Changing an antibody Fv against a Microbacterium helix-turn-helix protein

An aspartate near the start of a short helix stood out at this site, lying amid a run of acidic residues with an arginine as its neighbor. It belonged to the target, an HTH cro/C1-type domain-containing protein from Microbacterium, and the binder was an antibody Fv. Every structure and every effect on binding described here came from computation, and none from experiment.

Target: MADAVRSALAASGHTERWLAARASLDRDDLRDKLALRTDFTVTDLADIAVALGIPIASLFPQSSGDVSRASDHQR

Starting design: VH: QVQLVQSGAEVKKPGASVKVSCKASGYTFTDYYSHWVRQAPGQGLEWMGYIYAKDGKTEYNQKFKDRVTMTRDTSTSTVYMELSSLRSEDTAVYYCARGFFSKFSFRYWGQGTLVTVSS VL: DVVMTQSPLSLPVTLGQPASISCRSSQSLLFFLGLNRVHWFQQRPGQSPRRLIYKNSNRSSGVPDRFSGSGSGTDFTLKISRVEAEDVGVYYCSQNLENTSTFGGGTKVEIK

Computed backbone of the complex, before any changes:
Amino acid sequence: MADAVRSALAASGHTERWLAARASLDRDDLRDKLALRTDFTVTDLADIAVALGIPIASLFPQSSGDVSRASDHQR
Amino acid sequence: QVQLVQSGAEVKKPGASVKVSCKASGYTFTDYYSHWVRQAPGQGLEWMGYIYAKDGKTEYNQKFKDRVTMTRDTSTSTVYMELSSLRSEDTAVYYCARGFFSKFSFRYWGQGTLVTVSS
Amino acid sequence: DVVMTQSPLSLPVTLGQPASISCRSSQSLLFFLGLNRVHWFQQRPGQSPRRLIYKNSNRSSGVPDRFSGSGSGTDFTLKISRVEAEDVGVYYCSQNLENTSTFGGGTKVEIK
Repeated sequence: MADAVRSALAASGHTERWLAARASLDRDDLRDKLALRTDFTVTDLADIAVALGIPIASLFPQSSGDVSRASDHQR
Repeated sequence: QVQLVQSGAEVKKPGASVKVSCKASGYTFTDYYSHWVRQAPGQGLEWMGYIYAKDGKTEYNQKFKDRVTMTRDTSTSTVYMELSSLRSEDTAVYYCARGFFSKFSFRYWGQGTLVTVSS
Repeated sequence: DVVMTQSPLSLPVTLGQPASISCRSSQSLLFFLGLNRVHWFQQRPGQSPRRLIYKNSNRSSGVPDRFSGSGSGTDFTLKISRVEAEDVGVYYCSQNLENTSTFGGGTKVEIK
């Protein structure tokens, strides 16, 4: 989840400060989640998705065996 | 690292005023809200109000609205809470706490300031 | 204003056993974006309050996973799955609907 959030934030061009404000998170609380010190909850992902204007489903991680890596990986 | 360091204990007589300070460090002071929360001996926590450091706008608990004034000095990164017309029931530990745009995150707290009001 | 009613007032527990603290709000705290949520605080004897849980179920950094928060609407719960000696103290819930904040009356956790 943290990777999906980082990727979505990077694509948006917004700062972590901006996202924390819009998602009703303390700036240091968001930083903790992005640094993998704490987890994202479903409520966090909902708030972030609304803030970024994206579907919440896009914030759920792909499987660890990623299909794109897997299609190349059958070596 | 974020720190909130409060002024020392105060002893006051009824009818006086007290002004407690809270000096912030480790963050961009003007980006945050500062709250005051008090705790009478053996009692629970009571939110008194907040001030936004950038513009000095305040919101007060209606219980204290006529007696409390919160101010800040951005050059020293310090917030103040002044409580006037003190009564014995104002005896409490007064805490400052930090908020963000969510306002009420309360992630960081000062060490507390005991204010004793006695005749 | 929103009133937060905590129960029980005092909670004696046996070490290693679960504990559950209830907080009830006088209004629904379900809120769209911008997002008044229940928070939970621990105050150990002689210390400042420490935030444990924010926005219903988020553990603060450094808080053990034996602490969990849940609930919605008007009913909220803090659970300690296995009480440790260091968990002695007073626990408070809070809410922040309408640009104000109120705390529950507190629940004193003590070892029996």

Numbering runs sequentially along each chain and follows no antibody scheme. Binder residues are marked VH or VL, and unmarked residues are the target's.

The aspartate was Asp28. In the starting model, VH Arg98 formed salt bridges with it and Asp26, VH Tyr108 hydrogen-bonded to it, and VH Arg107 lay against it. Nearby, VH Phe100 and VH Phe101 covered a patch around Ala21, while the light chain reached toward Asp29, Lys33, Asp44 and Asp47. Each round changed the running best, initially this design.

The first round made VH Phe101→Val/Arg107→Asn, which scored far below the start. VH Phe101 had rested on Ala21, and VH Arg107 had hydrogen-bonded to the Asp28 backbone and formed salt bridges with Asp29 and Asp32. The variant had no reliable predicted pose. A short, neutral asparagine cannot replace those charge pairs, but the loss could not be assigned to either change alone.

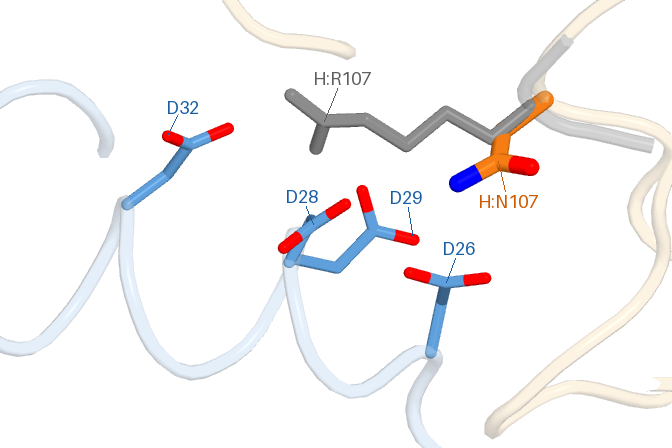
VH Arg107→Asn near Asp26, Asp28, Asp29 and Asp32, with the old side chain gray, the new one orange and target residues blue. Each close-up shows one of several predicted models, with close polar atoms joined by dashes; a bond that most other predictions lack is treated as absent in the text.

VH Phe100→Gln came next and scored below the running best. The phenylalanine in CDR-H3 had spread across Ala20, Ala21, Asp26 and Arg27. Glutamine stayed against Asp26 and hydrogen-bonded to the Arg27 backbone, but left the alanines. The new bond apparently did not repay the loss of nonpolar packing.

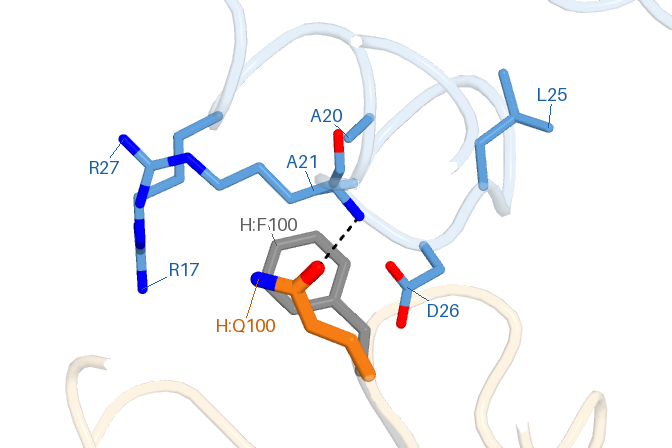
VH Phe100→Gln among Ala20, Ala21, Asp26 and Arg27.

With VL Tyr54→Leu, the score fell below that of the start. This framework tyrosine, just ahead of CDR-L2, had lain against Asp29, and with leucine the complex could not be modelled with confidence. A flat ring with a polar tip probably suited this charged surface better than a branched hydrocarbon.

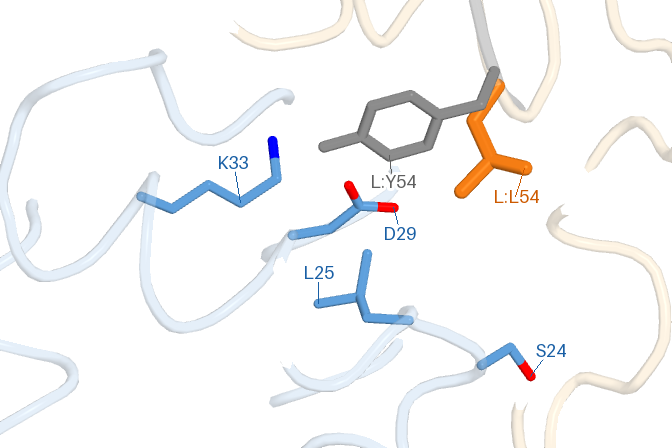
VL Tyr54→Leu beside Asp29 and Lys33.

The pair VH Phe101→Pro/VL Asn58→Ser landed far below the running best. The original residues had touched Ala21 and hydrogen-bonded to Lys33, respectively, and no dependable pose emerged without them. Proline may have distorted CDR-H3, or serine may have been too short to reach the lysine.

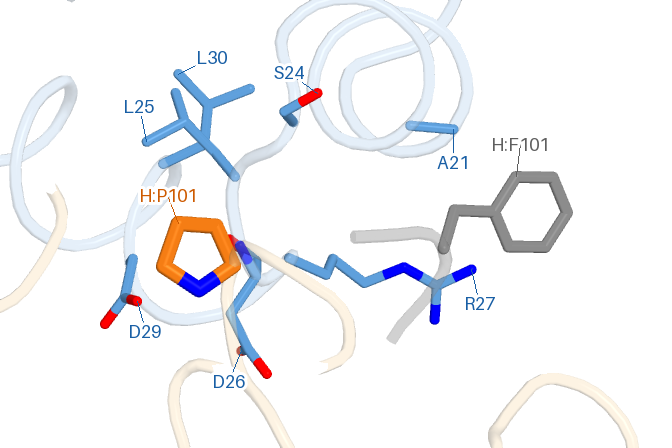
VH Phe101→Pro near Ala21, Ser24 and Leu25.

VL Leu35→Asn, in CDR-L1, scored above the start and became the running best. Leucine had pressed a nonpolar side chain against the carboxylate of Asp47. Asparagine, similar in size, hydrogen-bonded to that residue and also touched Thr43. Giving a charged group a polar partner was the likely benefit.

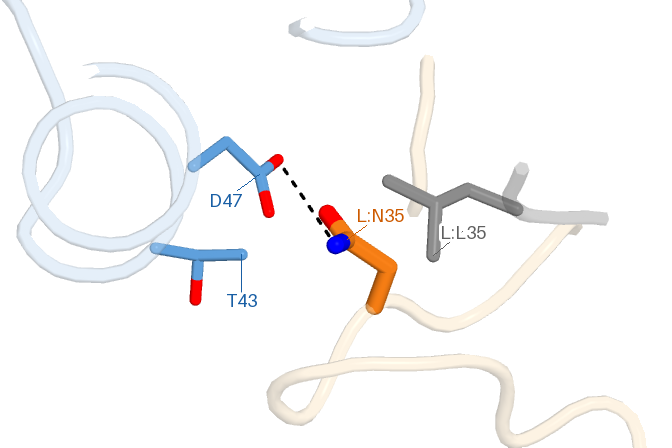
VL Leu35→Asn with Thr43 and Asp47.

On that background, VH Phe100→Ile/VL Leu33→Asp scored far below the running best. The VH Phe100 ring had by now also been touching Arg17, and VL Leu33 had lain against Asp47 and Val50. The new pose was uncertain. Isoleucine offered less surface, and aspartate brought negative charge toward Asp47, so either could have contributed.

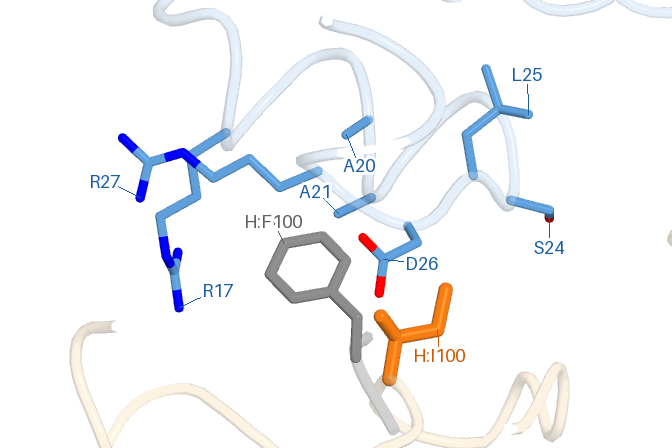
VH Phe100→Ile facing Arg17, Ala20, Ala21 and Arg27.

The following round combined VH Phe100→Ile/Lys103→His and came out far below the running best, with no trustworthy pose. VH Lys103 had held no stable contact, whereas VH Phe100 had covered the alanine patch. That made loss of the ring the stronger suspect, although the pairing could not prove it.

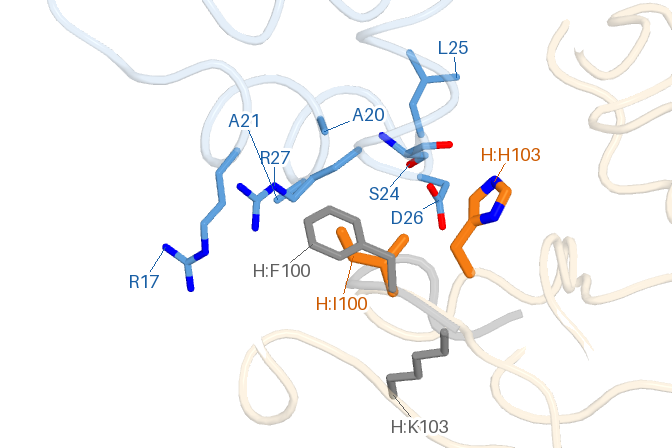
VH Phe100→Ile/Lys103→His near Ala21, Ser24, Leu25 and Asp26.

For VH Arg98→Asn/VL Tyr54→Arg, the score dropped far below the running best. These changes removed the charge that had paired with Asp26 and Asp28, along with the ring over Asp29. An arginine near Asp29 might seem a fair exchange, but Lys33 was also close, and the variant did not settle into a clear pose.

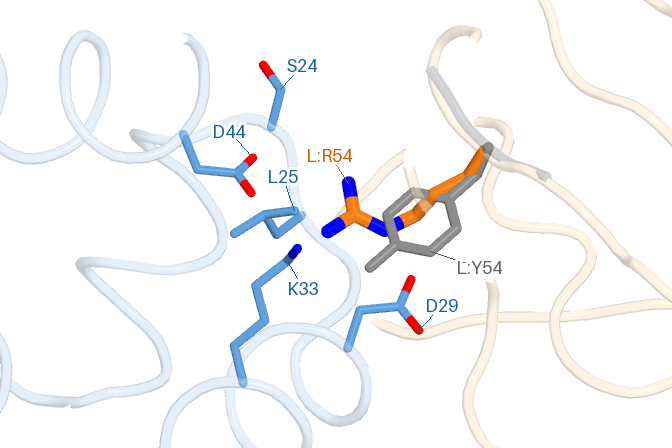
VL Tyr54→Arg near Asp29, Lys33 and Asp44.

VL Tyr54→Trp/Lys55→Arg scored far below the running best. Next to the tyrosine on Asp29, VL Lys55 had hydrogen-bonded to the backbone of Ala23 and Ser24 and formed salt bridges with Asp44 and Asp47. Both replacements kept the chemical class, yet the predicted binding mode became unreliable. Larger side chains may have crowded a spot where a compact ammonium group had fitted among several partners.

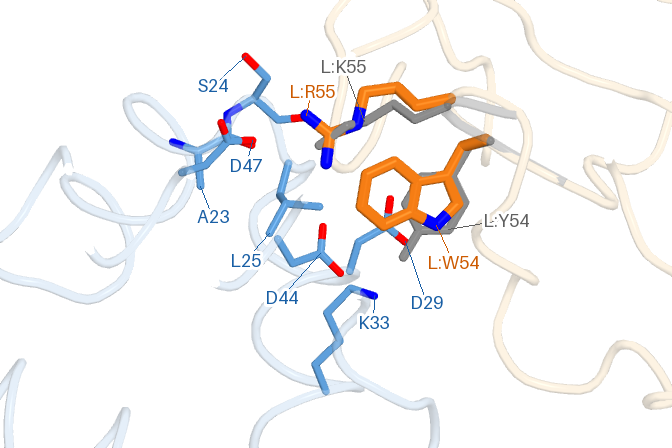
VL Tyr54→Trp/Lys55→Arg among Ala23, Ser24, Asp29, Asp44 and Asp47.

The combination VH Lys103→His/VL Asn56→Val rose above the running best, and both changes were carried forward. Where lysine had found no lasting partner, histidine hydrogen-bonded to the Ser24 backbone and packed against Ser24 and Leu25. VL position 56 made no consistent contact before or after. Elsewhere, VL Arg37 gained a hydrogen bond to Ser24, and VH Lys54 no longer sat near the like charge of Arg17. The contacts pointed toward the histidine, but a contribution from the valine could not be excluded.

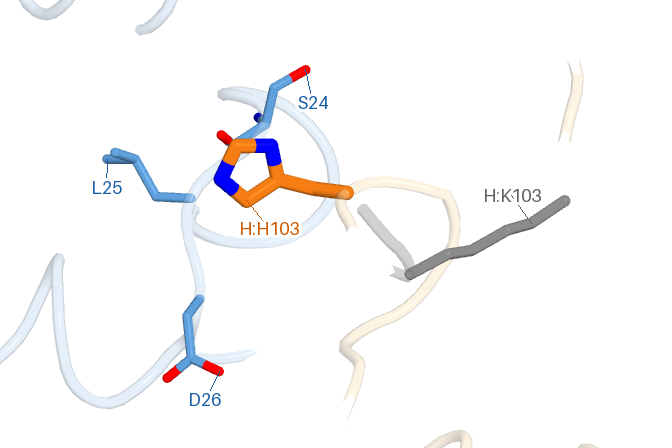
VH Lys103→His with Ser24, Leu25 and Asp26.

Built on this design, VL Leu33→Asp/Asn58→Ser scored far below it. The leucine had covered Val50 and the asparagine had hydrogen-bonded to Lys33, and the variant's placement was uncertain. A carboxylate is a poor partner for valine, especially near Asp47. Both changes had appeared in earlier unfavorable pairs, but neither was tested alone.

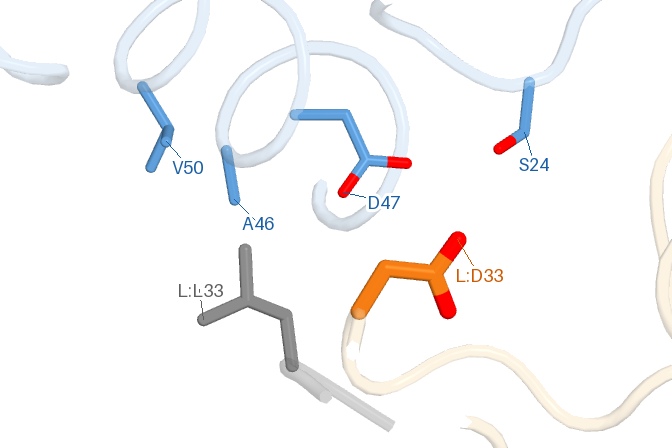
VL Leu33→Asp near Asp47 and Val50.

VH Tyr108→Phe took the score far below the running best. Tyrosine had both hydrogen-bonded to Asp28 and packed against it, while phenylalanine only grazed it. Because the two differ by just a hydroxyl, this was good evidence that the hydrogen bond mattered to predicted binding, perhaps also by holding the ring in place.

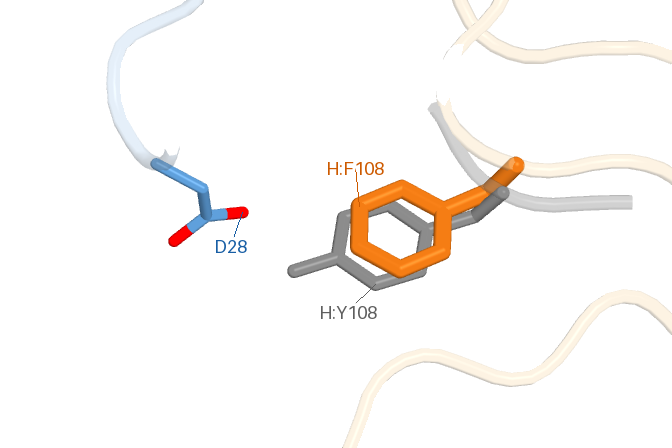
VH Tyr108→Phe beside Asp28.

Next, VH Arg98→His/VL Tyr54→Trp finished far below the running best and gave no credible pose. Histidine is shorter than arginine and mostly neutral, so it was unlikely to preserve the salt bridges to Asp26 and Asp28. Tryptophan also altered the ring on Asp29, leaving each change's share unresolved.

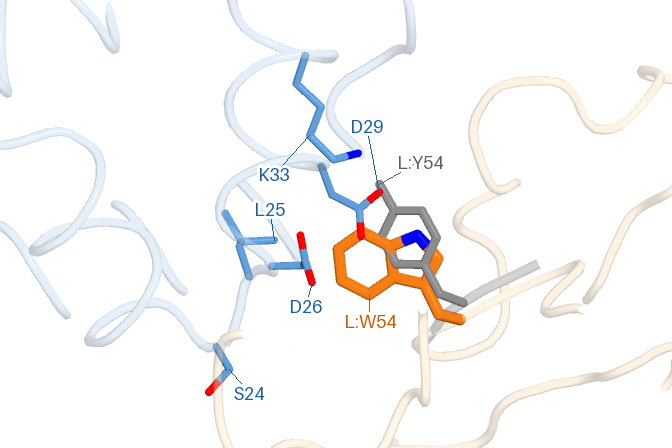
VL Tyr54→Trp near Asp26, Asp29 and Lys33.

On its own, VH Phe100→Leu scored far below the running best. The ring had spanned Arg17, Ala20, Ala21, Leu25, Asp26 and Arg27, and with leucine no pose was well supported. Taken with the glutamine and isoleucine variants, this suggested that the patch needed a broad aromatic face and that hydrophobicity alone was insufficient.

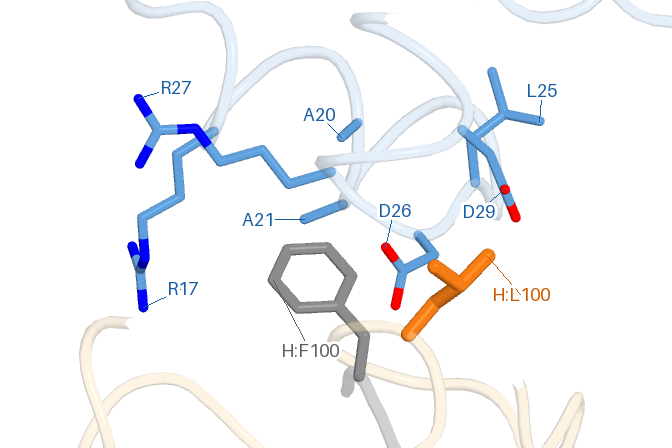
VH Phe100→Leu among Arg17, Ala20, Ala21, Leu25, Asp26 and Arg27.

VH Phe101→Tyr/Tyr108→Asp fell far below the running best, and the model could not place it securely. VH Phe101 had lain on Arg17 and Ala21, and tyrosine merely added a hydroxyl. The aspartate was the likelier cause, since it replaced a hydrogen-bond donor to Asp28 with a like charge.

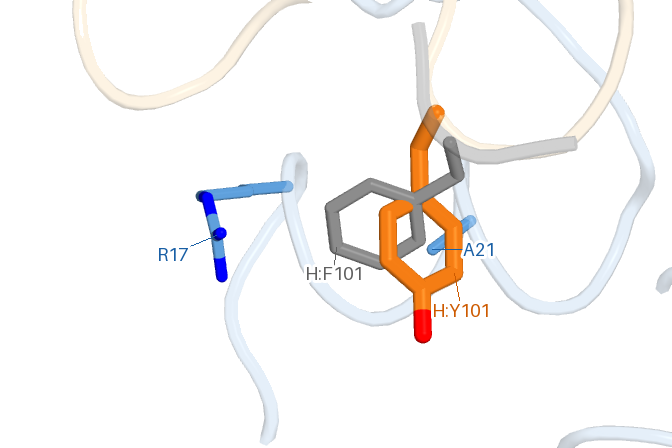
VH Phe101→Tyr beside Arg17 and Ala21.

VL Ser61→Ile lifted the score above the running best and was kept. The serine, at the end of CDR-L2, had only brushed Asp32, Arg37 and Thr38. Isoleucine packed against Arg37 and Thr38, probably using the arginine's hydrocarbon stem and the threonine's methyl group. The gain came despite lost packing of VH Asp31 on Arg17 and of VH Tyr108 on Asp28, whose hydrogen bond remained.

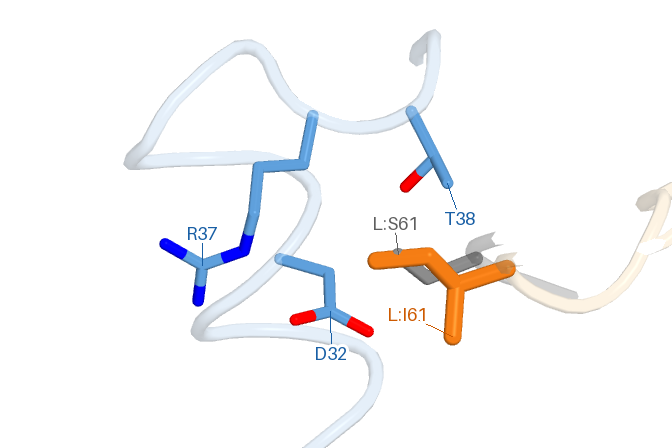
VL Ser61→Ile with Asp32, Arg37 and Thr38.

With VL Asn35→Asp, the design scored far below the running best. The asparagine no longer held a persistent contact by this stage, so no lost bond explained the drop or the poorly defined pose. Repulsion from nearby Asp47 was a plausible cause, consistent with the neutral amide having done better than leucine here.

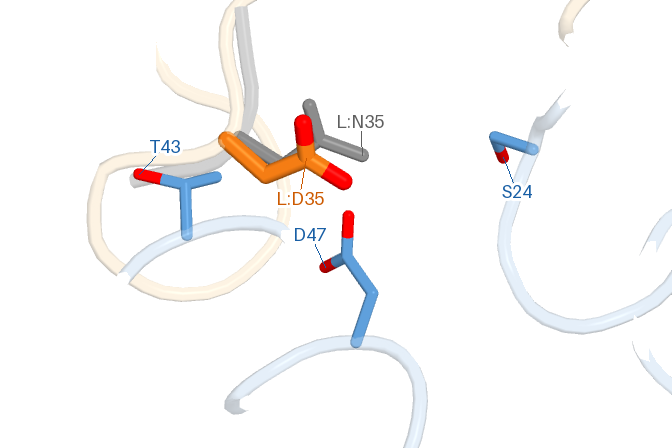
VL Asn35→Asp near Ser24, Thr43 and Asp47.

The best design overall carried VH Lys103→His and VL Leu35→Asn/Asn56→Val/Ser61→Ile. It scored far above the start, and its interface was predicted with confidence.

Final design: VH: QVQLVQSGAEVKKPGASVKVSCKASGYTFTDYYSHWVRQAPGQGLEWMGYIYAKDGKTEYNQKFKDRVTMTRDTSTSTVYMELSSLRSEDTAVYYCARGFFSHFSFRYWGQGTLVTVSS VL: DVVMTQSPLSLPVTLGQPASISCRSSQSLLFFLGNNRVHWFQQRPGQSPRRLIYKVSNRSIGVPDRFSGSGSGTDFTLKISRVEAEDVGVYYCSQNLENTSTFGGGTKVEIK

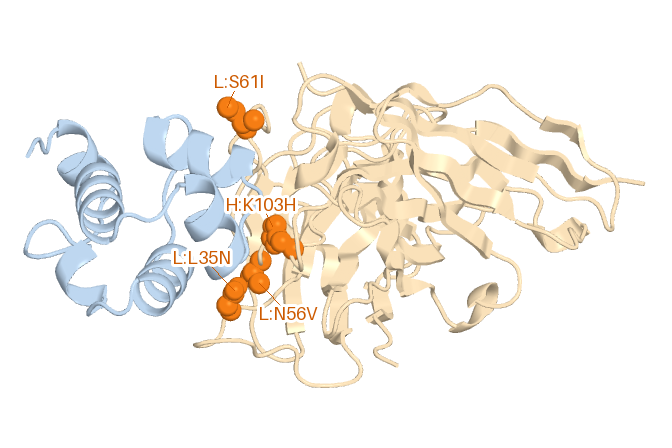
The whole final complex, with the target pale blue, the binder pale orange and side chains differing from the start as orange spheres.

The predictions favored a binder that met this target's aspartates with positive charges and hydrogen-bond donors. VH Arg98 paired with Asp26 and Asp28, VH Arg107 with Asp29 and Asp32, VL Arg51 with Asp29, and VL Lys55 with Asp44 and Asp47, while VH Asp31 answered the basic Arg17 and Arg27. These charged residues were changed only in pairs or not at all. The evidence from single changes was firmer, supporting the hydroxyl of VH Tyr108 at Asp28, the ring of VH Phe100 over Ala20 and Ala21, and VL Tyr54 against Asp29. VH Phe101, VL Leu33 and VL Asn58 completed the interface at Ala21, Val50 and Lys33.

Gains came where the starting contacts were weak or mismatched: a neutral amide at VL 35, a larger nonpolar side chain at VL 61 and, together with VL Val56, a histidine at VH 103 against the Ser24 loop. The predictions argued against adding negative charge near Asp47 or Asp28, replacing the central aromatic rings with aliphatic side chains, and assuming that a chemically similar residue would preserve a well-made contact.